# Designing a minibinder for a bacterial 4VR domain protein

The target was a bacterial 4-vinyl reductase (4VR) domain-containing protein.

Target sequence: MSPKNNIRILELNSSDNEYLHKDFHGALCYGIKYLDQTYGQDTTAEYLKQVGRETFSPIIAALKKEGLITLERHFKQIFELENGEAEFKCEDNCLVIKVSKCPAIAHLKSKGQLFTDRYCETTVNVNTAICHAAGYQCSCEYKPGEGKCVQKFWKKDDTK

Starting binder sequence: MSEEEMFIRIVLLFLLTIYKKGKLPMEEYKEIAESVFSTMSSYKNTKKMIDEIMEEFEEIIKR

Here is the predicted structure of the unmutated complex.
């Protein structure tokens, strides 16, 4: 077993980050709860889309250049690194990810930091922001608090 | 950008969201941000970067 997982994380910078470090999940989960309760769910969605646009620009650029293989590679790497479980199917025009064990939710549960069952709005809104910026569309149907979801990604046919 | 810079920016985007909705005074924005960042294990080594990014966001707010 290679002891290089932490080294690989440390070698990335934020402009190159394809991966939100798991220690940040707790703060984000609390933030989602706070925004939902204080300003409503639309404000939470706006915030999470801003996070996607401002902190995932390398993935946006790679998606524009290389297409859905970029997303498949990115998510496979994260699930492998964090011992998550998902099934990946990539057909000509659609990437489908069936997540049976989300490493972020597993981490939040292990730390007692699953402050809301809406944490996966991060996936919904960050994926939307990335895809919108790159000329793609996506969907995410998640089971609240269970660490299970189905994510789909496809190119927007009318983005010309 | 590093993991620390990404975290700092995520936190500041959150506070900016609150600022725009709840009219959070600039001084409270700064106090909350410093309180959060001071809990980072890398805070001592990233203090200068934190100050620089906070100044960047202050200029965005003033526009």
């Amino acid at each position: 077993m290679s002891p290089k997982n932490n080294i690989r994380i440390l070698e990335l910078n934020s402009s190159d980050n394809e991966y939100l470090h798991k220690d940040f999940h707790g703060a984000l989960c609390y933030g989602i709860k706070y925004l939902d309760q204080t300003y409503g769910q639309d404000t939470t969605a706006e915030y999470l889309k801003q996070v996607g646009r401002e902190t995932f620009s390398p993935i946006i650029a790679a998606l524009k250049k290389e297409g859905l293989i970029t997303l498949e590679r990115h998510f496979k790497q994260i699930f492998e690194l964090e011992n998550g479980e998902a099934e990946f199917k990539c057909e000509d025009n659609c990437l489908v990810i069936k997540v049976s064990k989300c490493p972020a939710i597993a981490h939040l549960k292990s730390k007692g930091q699953l402050f809301t069952d809406r944490y996966c709005e991060t996936t919904v809104n960050v994926n939307t922001a990335i895809c919108h910026a790159a000329g793609y569309q996506c969907s995410c149907e998640y089971k609240p608090g269970e660490g299970k979801c189905v994510q789909k990604f496809w190119k927007k046919d009318d983005t010309k | 950008m590093s993991e620390e810079e990404m975290f700092i920016r995520i936190v500041l985007l959150f506070l900016l969201t609150i600022y725009k909705k709840g009219k959070l005074p600039m001084e409270e924005y700064k106090e909350i941000a410093e309180s959060v960042f001071s809990t980072m294990s890398s805070y001592k080594n990233t203090k200068k970067m934190i100050d620089e990014i906070m100044e960047e966001f202050e200029e965005i707010i003033k526009r």

The structures and the effect of every substitution came from computational predictions, not from measurements.

## The first helix and the N-terminus

The first variant changed binder Met1 to Asn and Lys21 to Trp. Met1 had only grazed target Leu12 and Glu54, while Lys21, at the end of the first helix, had rested against target Tyr39 and Thr43. The pair was predicted to impair binding severely. No reliable bound arrangement emerged. A rigid indole may not have fitted where the flexible lysine lay, but the two effects could not be separated.

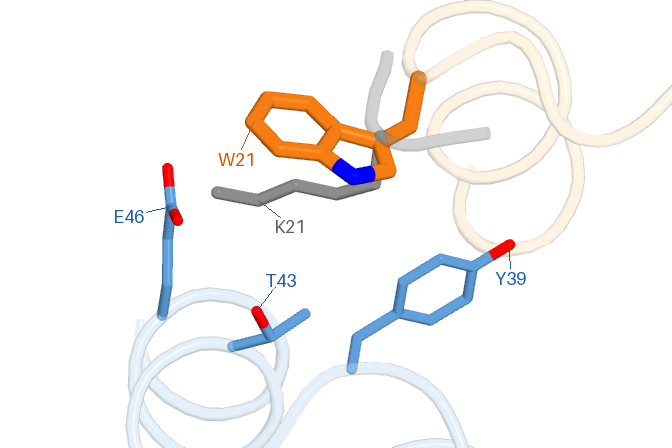
Binder Lys21 to Trp beside target Tyr39, Thr43 and Glu46, with the old side chain in gray, the new one in orange and target residues in blue. Throughout, dashed lines are the polar contacts of just the one model drawn; the text follows the consensus of the predictions, so the two can differ.

The starting sequence remained the working design, and the next variant changed Glu5 to Thr and Ile18 to Phe. Glu5 had no lasting contact with the target, whereas Ile18 had nestled against target Tyr34 and Tyr39. This was a far poorer predicted binder, and it could not be placed with confidence. Crowding between the new ring and the tyrosines was one possible cause, and threonine's weaker preference for helices was another.

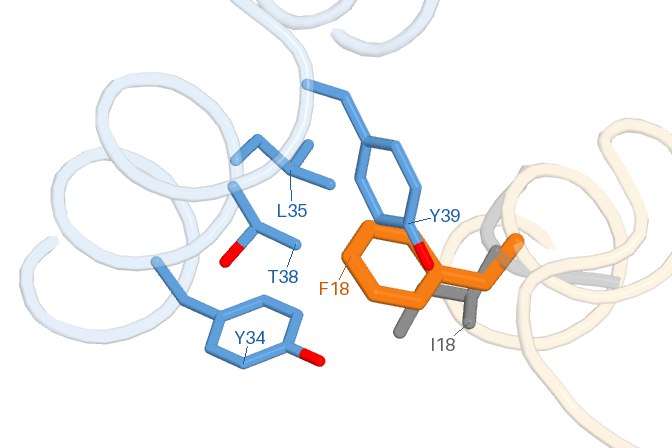
Binder Ile18 to Phe, with target Tyr34, Leu35, Thr38 and Tyr39.

Binder Ser2 to Thr altered an N-terminal residue that had no regular partner on the target. It was predicted to be tolerated, without benefit, and was not kept. Thr2 likewise found no partner, although the binder shifted so that its Arg9 met target Thr55 and its Ile18 left target Tyr39. An extra methyl group outside the interface probably mattered little.

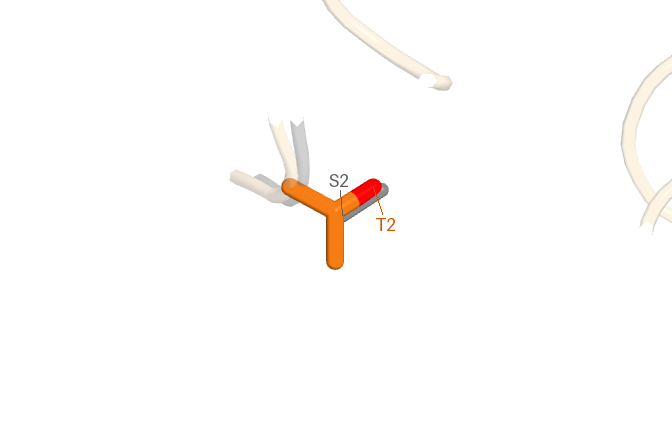
Binder Ser2 to Thr, with no target residue near enough to be shown.

Binder Phe7 to Val and Phe14 to Asn came together. Phe7 had lain against target Phe24, and Phe14 had sat among target Gly31, Tyr34, Leu35 and Tyr47. The combination was predicted to be highly damaging and gave no dependable complex. Removing both rings presumably cost much of the buried nonpolar surface, though the share of each was unknown.

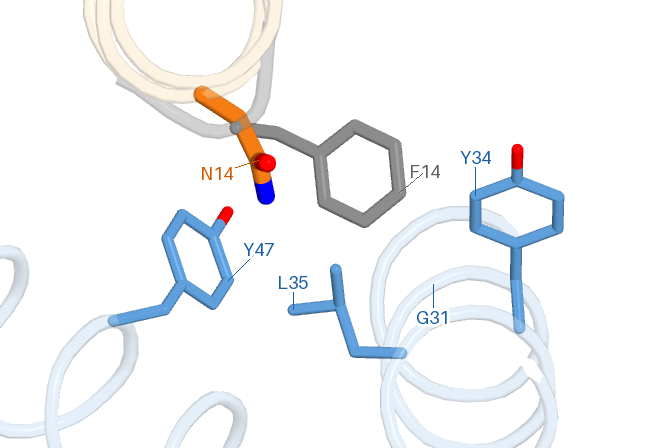
Binder Phe14 to Asn among target Gly31, Tyr34, Leu35 and Tyr47.

## The loop after the second helix

Binder Tyr43 to Phe removed the hydroxyl from a loop residue with no persistent target contact. Predicted binding was essentially unchanged, so the working design stayed as it was. Phe43 did not engage the target either. The binder moved, however, and its Arg9 touched target Thr55 and hydrogen-bonded to the backbone of target Glu54. Binder Glu56 also approached that glutamate, and repulsion between the like charges may have offset any gain.

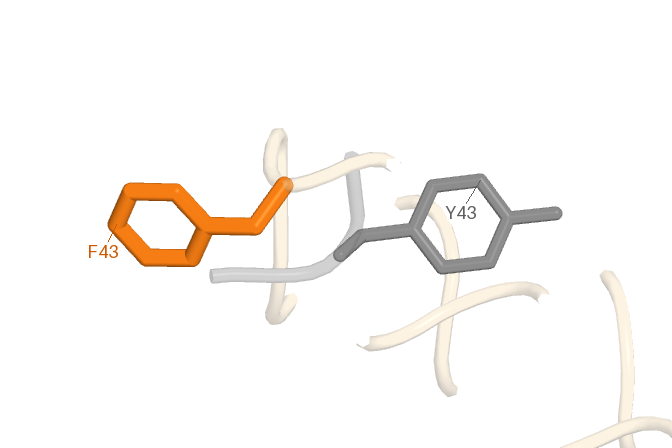
Binder Tyr43 to Phe, with no target residue within drawing distance.

In the same loop, Met40 to Ala shortened another side chain that had no steady hold on the target. This was predicted to be neutral and was set aside. Ala40 made no lasting contact, which probably explained the tolerance. As the binder resettled, its Arg9 again reached target Glu54 and Thr55, and its Ile10 exchanged target Val51 for Leu28.

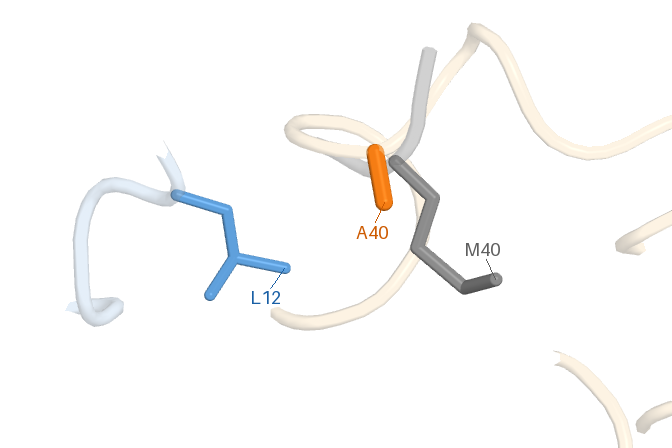
Binder Met40 to Ala, shown with target Leu12.

## The nonpolar face of the first helix

Another variant changed binder Phe14 to Thr and Ile18 to Gly. Phe14 had occupied the site formed by target Gly31, Tyr34, Leu35 and Tyr47, and Ile18, one turn along, had met target Tyr34 and Tyr39. The result was a much poorer predicted binder with no well-defined position on the target. The smaller residues probably left this patch uncovered, and glycine may also have loosened the helix.

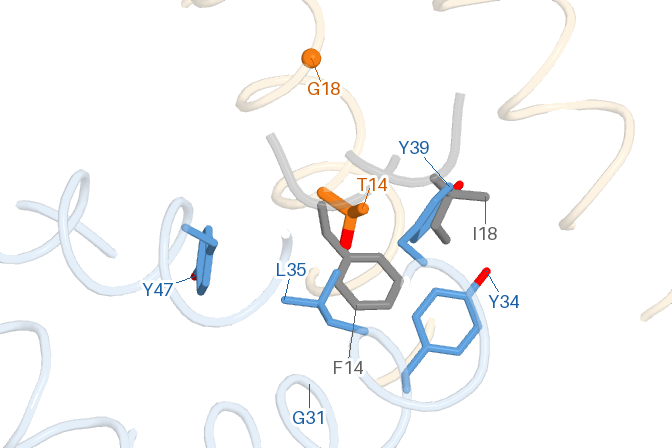
Binder Phe14 to Thr and Ile18 to Gly, with target Gly31, Tyr34, Leu35, Tyr39 and Tyr47.

Binder Phe14 to Glu, made alone, replaced the ring that lay among target Gly31, Tyr34, Leu35 and Tyr47. It was predicted to impair binding greatly, leaving no trustworthy complex to inspect. A carboxylate is costly to remove from water, and this site offered no positive charge in return. All three replacements of Phe14 were consistent with a need for a large nonpolar side chain, although only this one isolated the position.

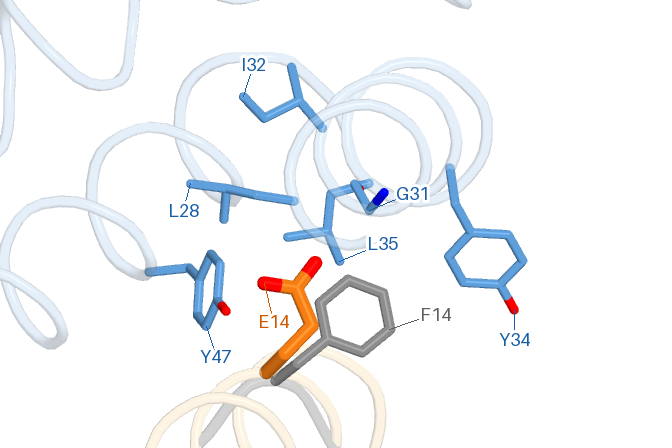
Binder Phe14 to Glu amid target Leu28, Gly31, Ile32, Tyr34, Leu35 and Tyr47.

Binder Ile18 to Lys changed only the residue that had leaned on target Tyr34 and Tyr39. The substitution was predicted to be very damaging, and the binder's placement became uncertain. Lysine probably brought charge to a spot suited to hydrocarbon. Together with the Phe and Gly variants, each of which carried a second substitution, this suggested a preference for a medium-sized nonpolar residue.

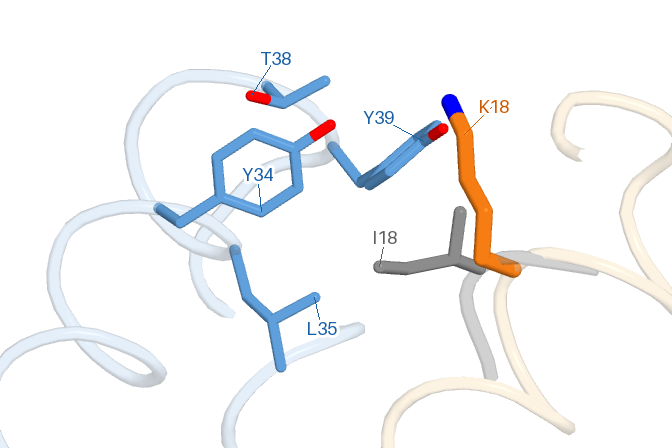
Binder Ile18 to Lys next to target Tyr34, Leu35, Thr38 and Tyr39.

Next came binder Leu13 to Trp with Thr17 to Phe. Leu13 had contacted target Tyr47, Gln50 and Glu54, while Thr17 had just brushed target Leu35, Thr43, Tyr47 and Gln50. Predicted binding was sharply impaired, and no convincing bound structure was found. Two bulky rings may have held the helix away from the target, since added nonpolar surface helps only where there is room for it.

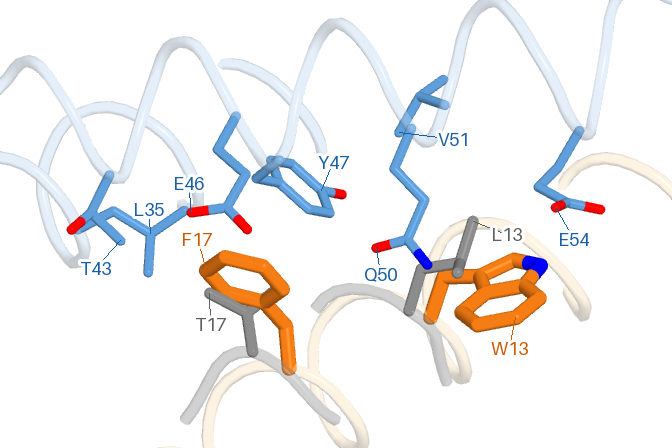
Binder Leu13 to Trp and Thr17 to Phe, facing target residues that include Leu35, Thr43, Tyr47, Gln50 and Glu54.

## The loops flanking the second helix

Binder Gly22 to Lys was combined with Tyr43 to Phe. Neither original residue had made a sustained contact with the target. The pair was predicted to improve binding greatly, and this variant became the working design.

The binder shifted, with Lys22 lightly touching target Tyr39 and Phe43 settling against target Leu20. Along its first helix, Arg9 gained target Thr55, Phe14 added target Tyr30, and Ile10 moved from target Val51 to Leu28. A ring without a hydroxyl plausibly suited the leucine, and lysine could reach a tyrosine that glycine could not. Because Tyr43 to Phe alone had been neutral, Lys22 appeared necessary for the gain, but whether it would have sufficed was not tested.

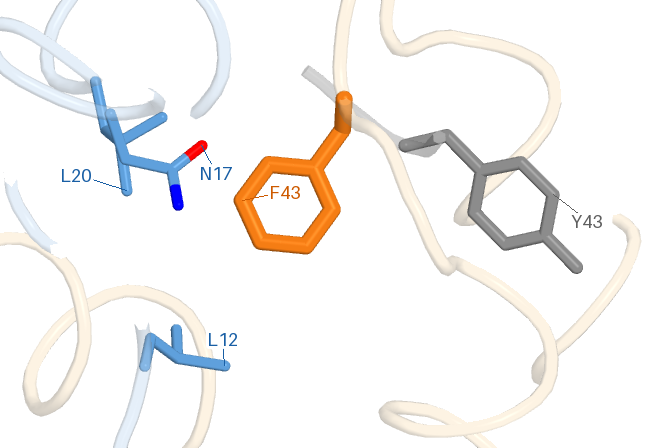
Binder Tyr43 to Phe, with target Leu12, Asn17 and Leu20.

Met40 to Ala was then made in the new working design, where the methionine lay against target Asp23. This time it was predicted to be advantageous, and it was carried forward with Lys22 and Phe43. Ala40 kept the contact, and new hydrogen bonds joined binder Thr39 to the backbone of target Ala27 and the backbone of binder Ser41 to target Asp23. The shorter side chain probably let the loop draw closer. Its earlier neutrality suggested that this mattered only once the loop lay on the target.

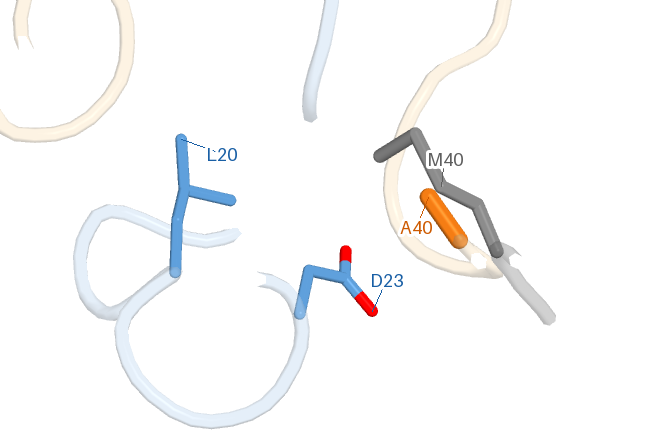
Binder Met40 to Ala beside target Leu20 and Asp23.

## Around the target's N-terminal segment

Binder Met49 to Thr altered a third-helix residue that had rested on target Leu12. The variant was an equivalent predicted binder and was not adopted. Thr49 only skimmed target Asn13, but binder Glu4 met target Ser14 and hydrogen-bonded to its backbone, and binder Ser42 reached target Leu20. These additions may have balanced the lost nonpolar contact.

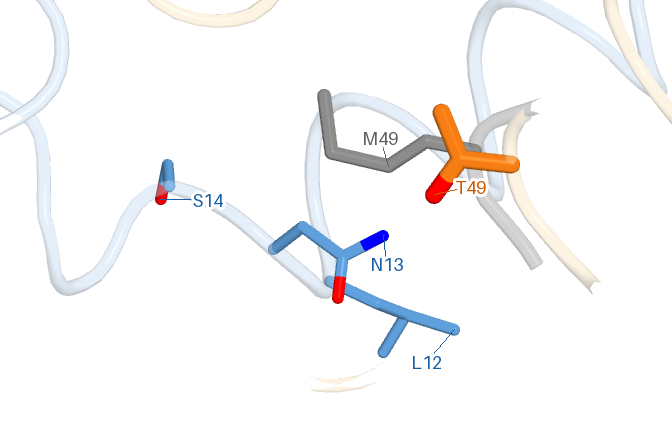
Binder Met49 to Thr near target Leu12, Asn13 and Ser14.

Binder Met1 to Leu was paired with Lys44 to Thr. Met1 had made glancing contact with target Glu54 and Thr55, while Lys44 had lain on target Ser14 and formed a salt bridge with target Asp16. The substitutions were predicted to be tolerated but no better, and were dropped. Leu1 found target Ile9, and Thr44 touched target Asp16 and hydrogen-bonded to the backbone of target Ser14. Binder Glu4 gained hydrogen bonds to the backbone of target Asn13 and Ser14, while binder Glu3 stopped packing against target His21. The new interactions apparently made up for the salt bridge.

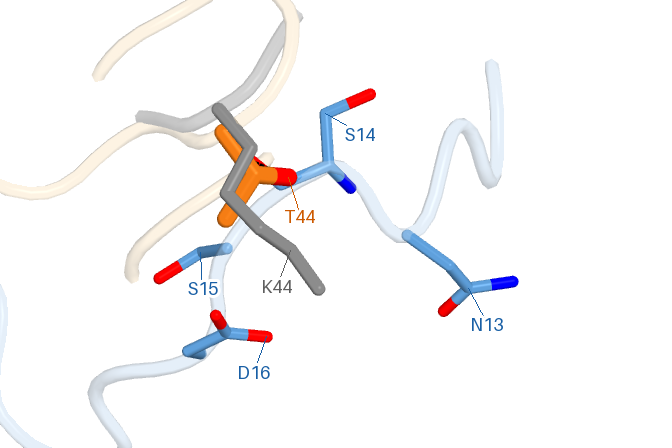
Binder Lys44 to Thr alongside target Asn13, Ser14, Ser15 and Asp16.

Binder Leu16 to Gln changed a first-helix residue with no stable target contact. It was predicted neither to improve nor to impair binding, and Leu16 was retained. Gln16 also stayed out of the interface, which was probably why a polar residue was acceptable here.

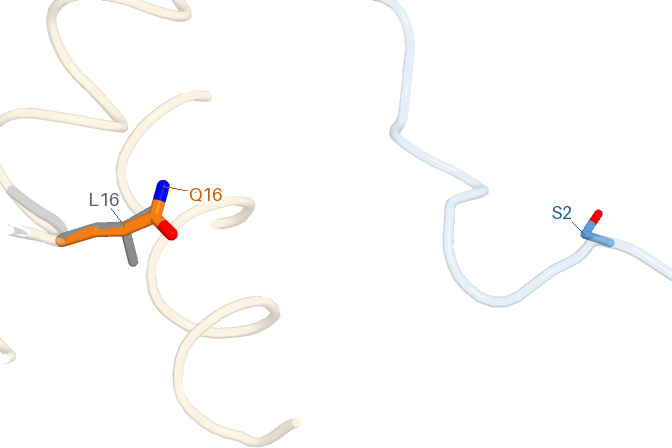
Binder Leu16 to Gln, shown with target Ser2.

Binder Arg9 to Glu and Leu12 to Ala replaced residues that had touched target Thr55 and Ile7, respectively. Predicted binding stayed about level, and neither was kept. Ala12 lost its contact, while Glu9 hydrogen-bonded to target Thr55 but lay against the like-charged target Glu54. With a shift of the binder, its Ile10 gained target Thr55, its Glu3 lost its packing with target His21, and its Ile32 left target Tyr34. The gains and losses may have roughly cancelled.

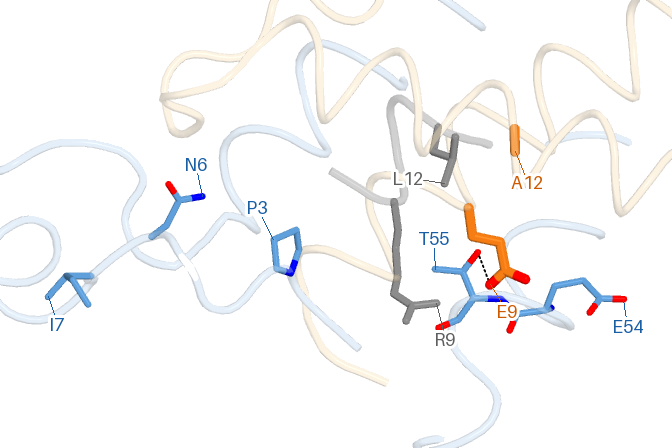
Binder Arg9 to Glu and Leu12 to Ala, with target Pro3, Asn6, Ile7, Glu54 and Thr55.

Binder Glu5 to Phe and Glu52 to Met exchanged acids that had lain against target Leu10 and Ile9, respectively. The pair was predicted to be neutral and left the working design unchanged. Both new side chains merely grazed target Ile9, so they probably buried little surface. The binder also moved, and its Glu3 lost contact with target Phe24 and its hydrogen bonds to the backbone of target Leu20 and His21. The contacts did not explain why those losses cost so little.

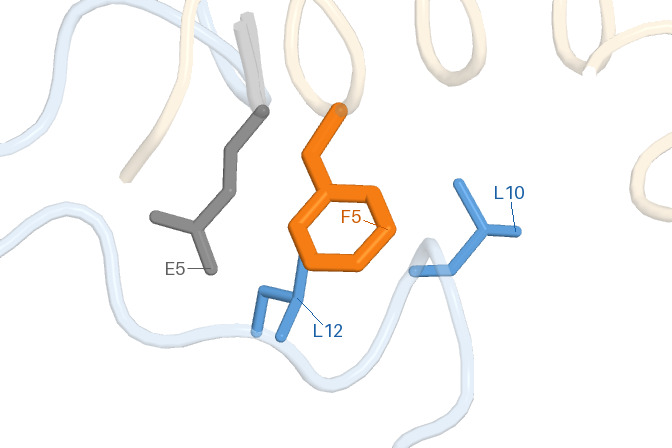
Binder Glu5 to Phe near target Leu10 and Leu12.

## The whole interface

The best design carried Gly22 to Lys, Met40 to Ala and Tyr43 to Phe. It was a far better predicted binder than the starting design, with a confidently modelled interface.

Final binder sequence: MSEEEMFIRIVLLFLLTIYKKKKLPMEEYKEIAESVFSTASSFKNTKKMIDEIMEEFEEIIKR

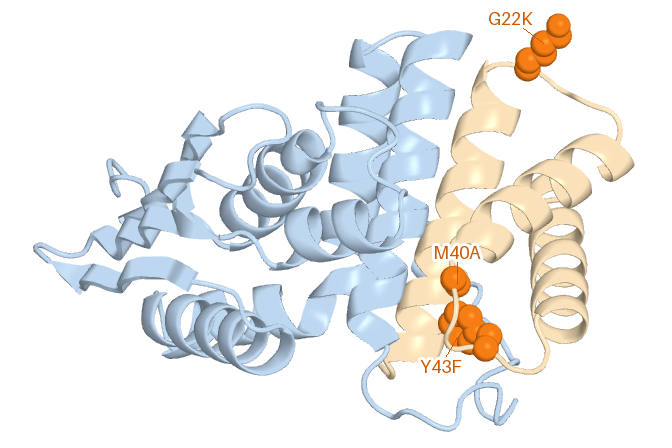
The final complex, with the target in pale blue, the binder in pale orange and the substituted side chains Lys22, Ala40 and Phe43 as orange spheres.

The predictions favored a nonpolar helix face fitted to target Tyr34, Leu35, Tyr39 and Tyr47. The clearest preferences were a large hydrophobic residue at binder position 14 and a medium-sized one at 18, met by Phe and Ile. Binder Phe7, Leu13, Thr17 and Lys21 extended this face and seemed worth preserving, although they were changed only in pairs. In the binder's loops, the predictions favored Lys22 near target Tyr39 together with Phe43 against target Leu20 and, with those in place, a small residue at position 40 beside target Asp23.

Binder position 16 and the positions tested around the target's N-terminal segment accepted varied chemistry without predicted gain. What the predictions disfavored was charge at binder position 14 or 18 and, on the evidence of paired substitutions, either stripping side chains from the first helix's contact face or crowding it with more aromatic rings.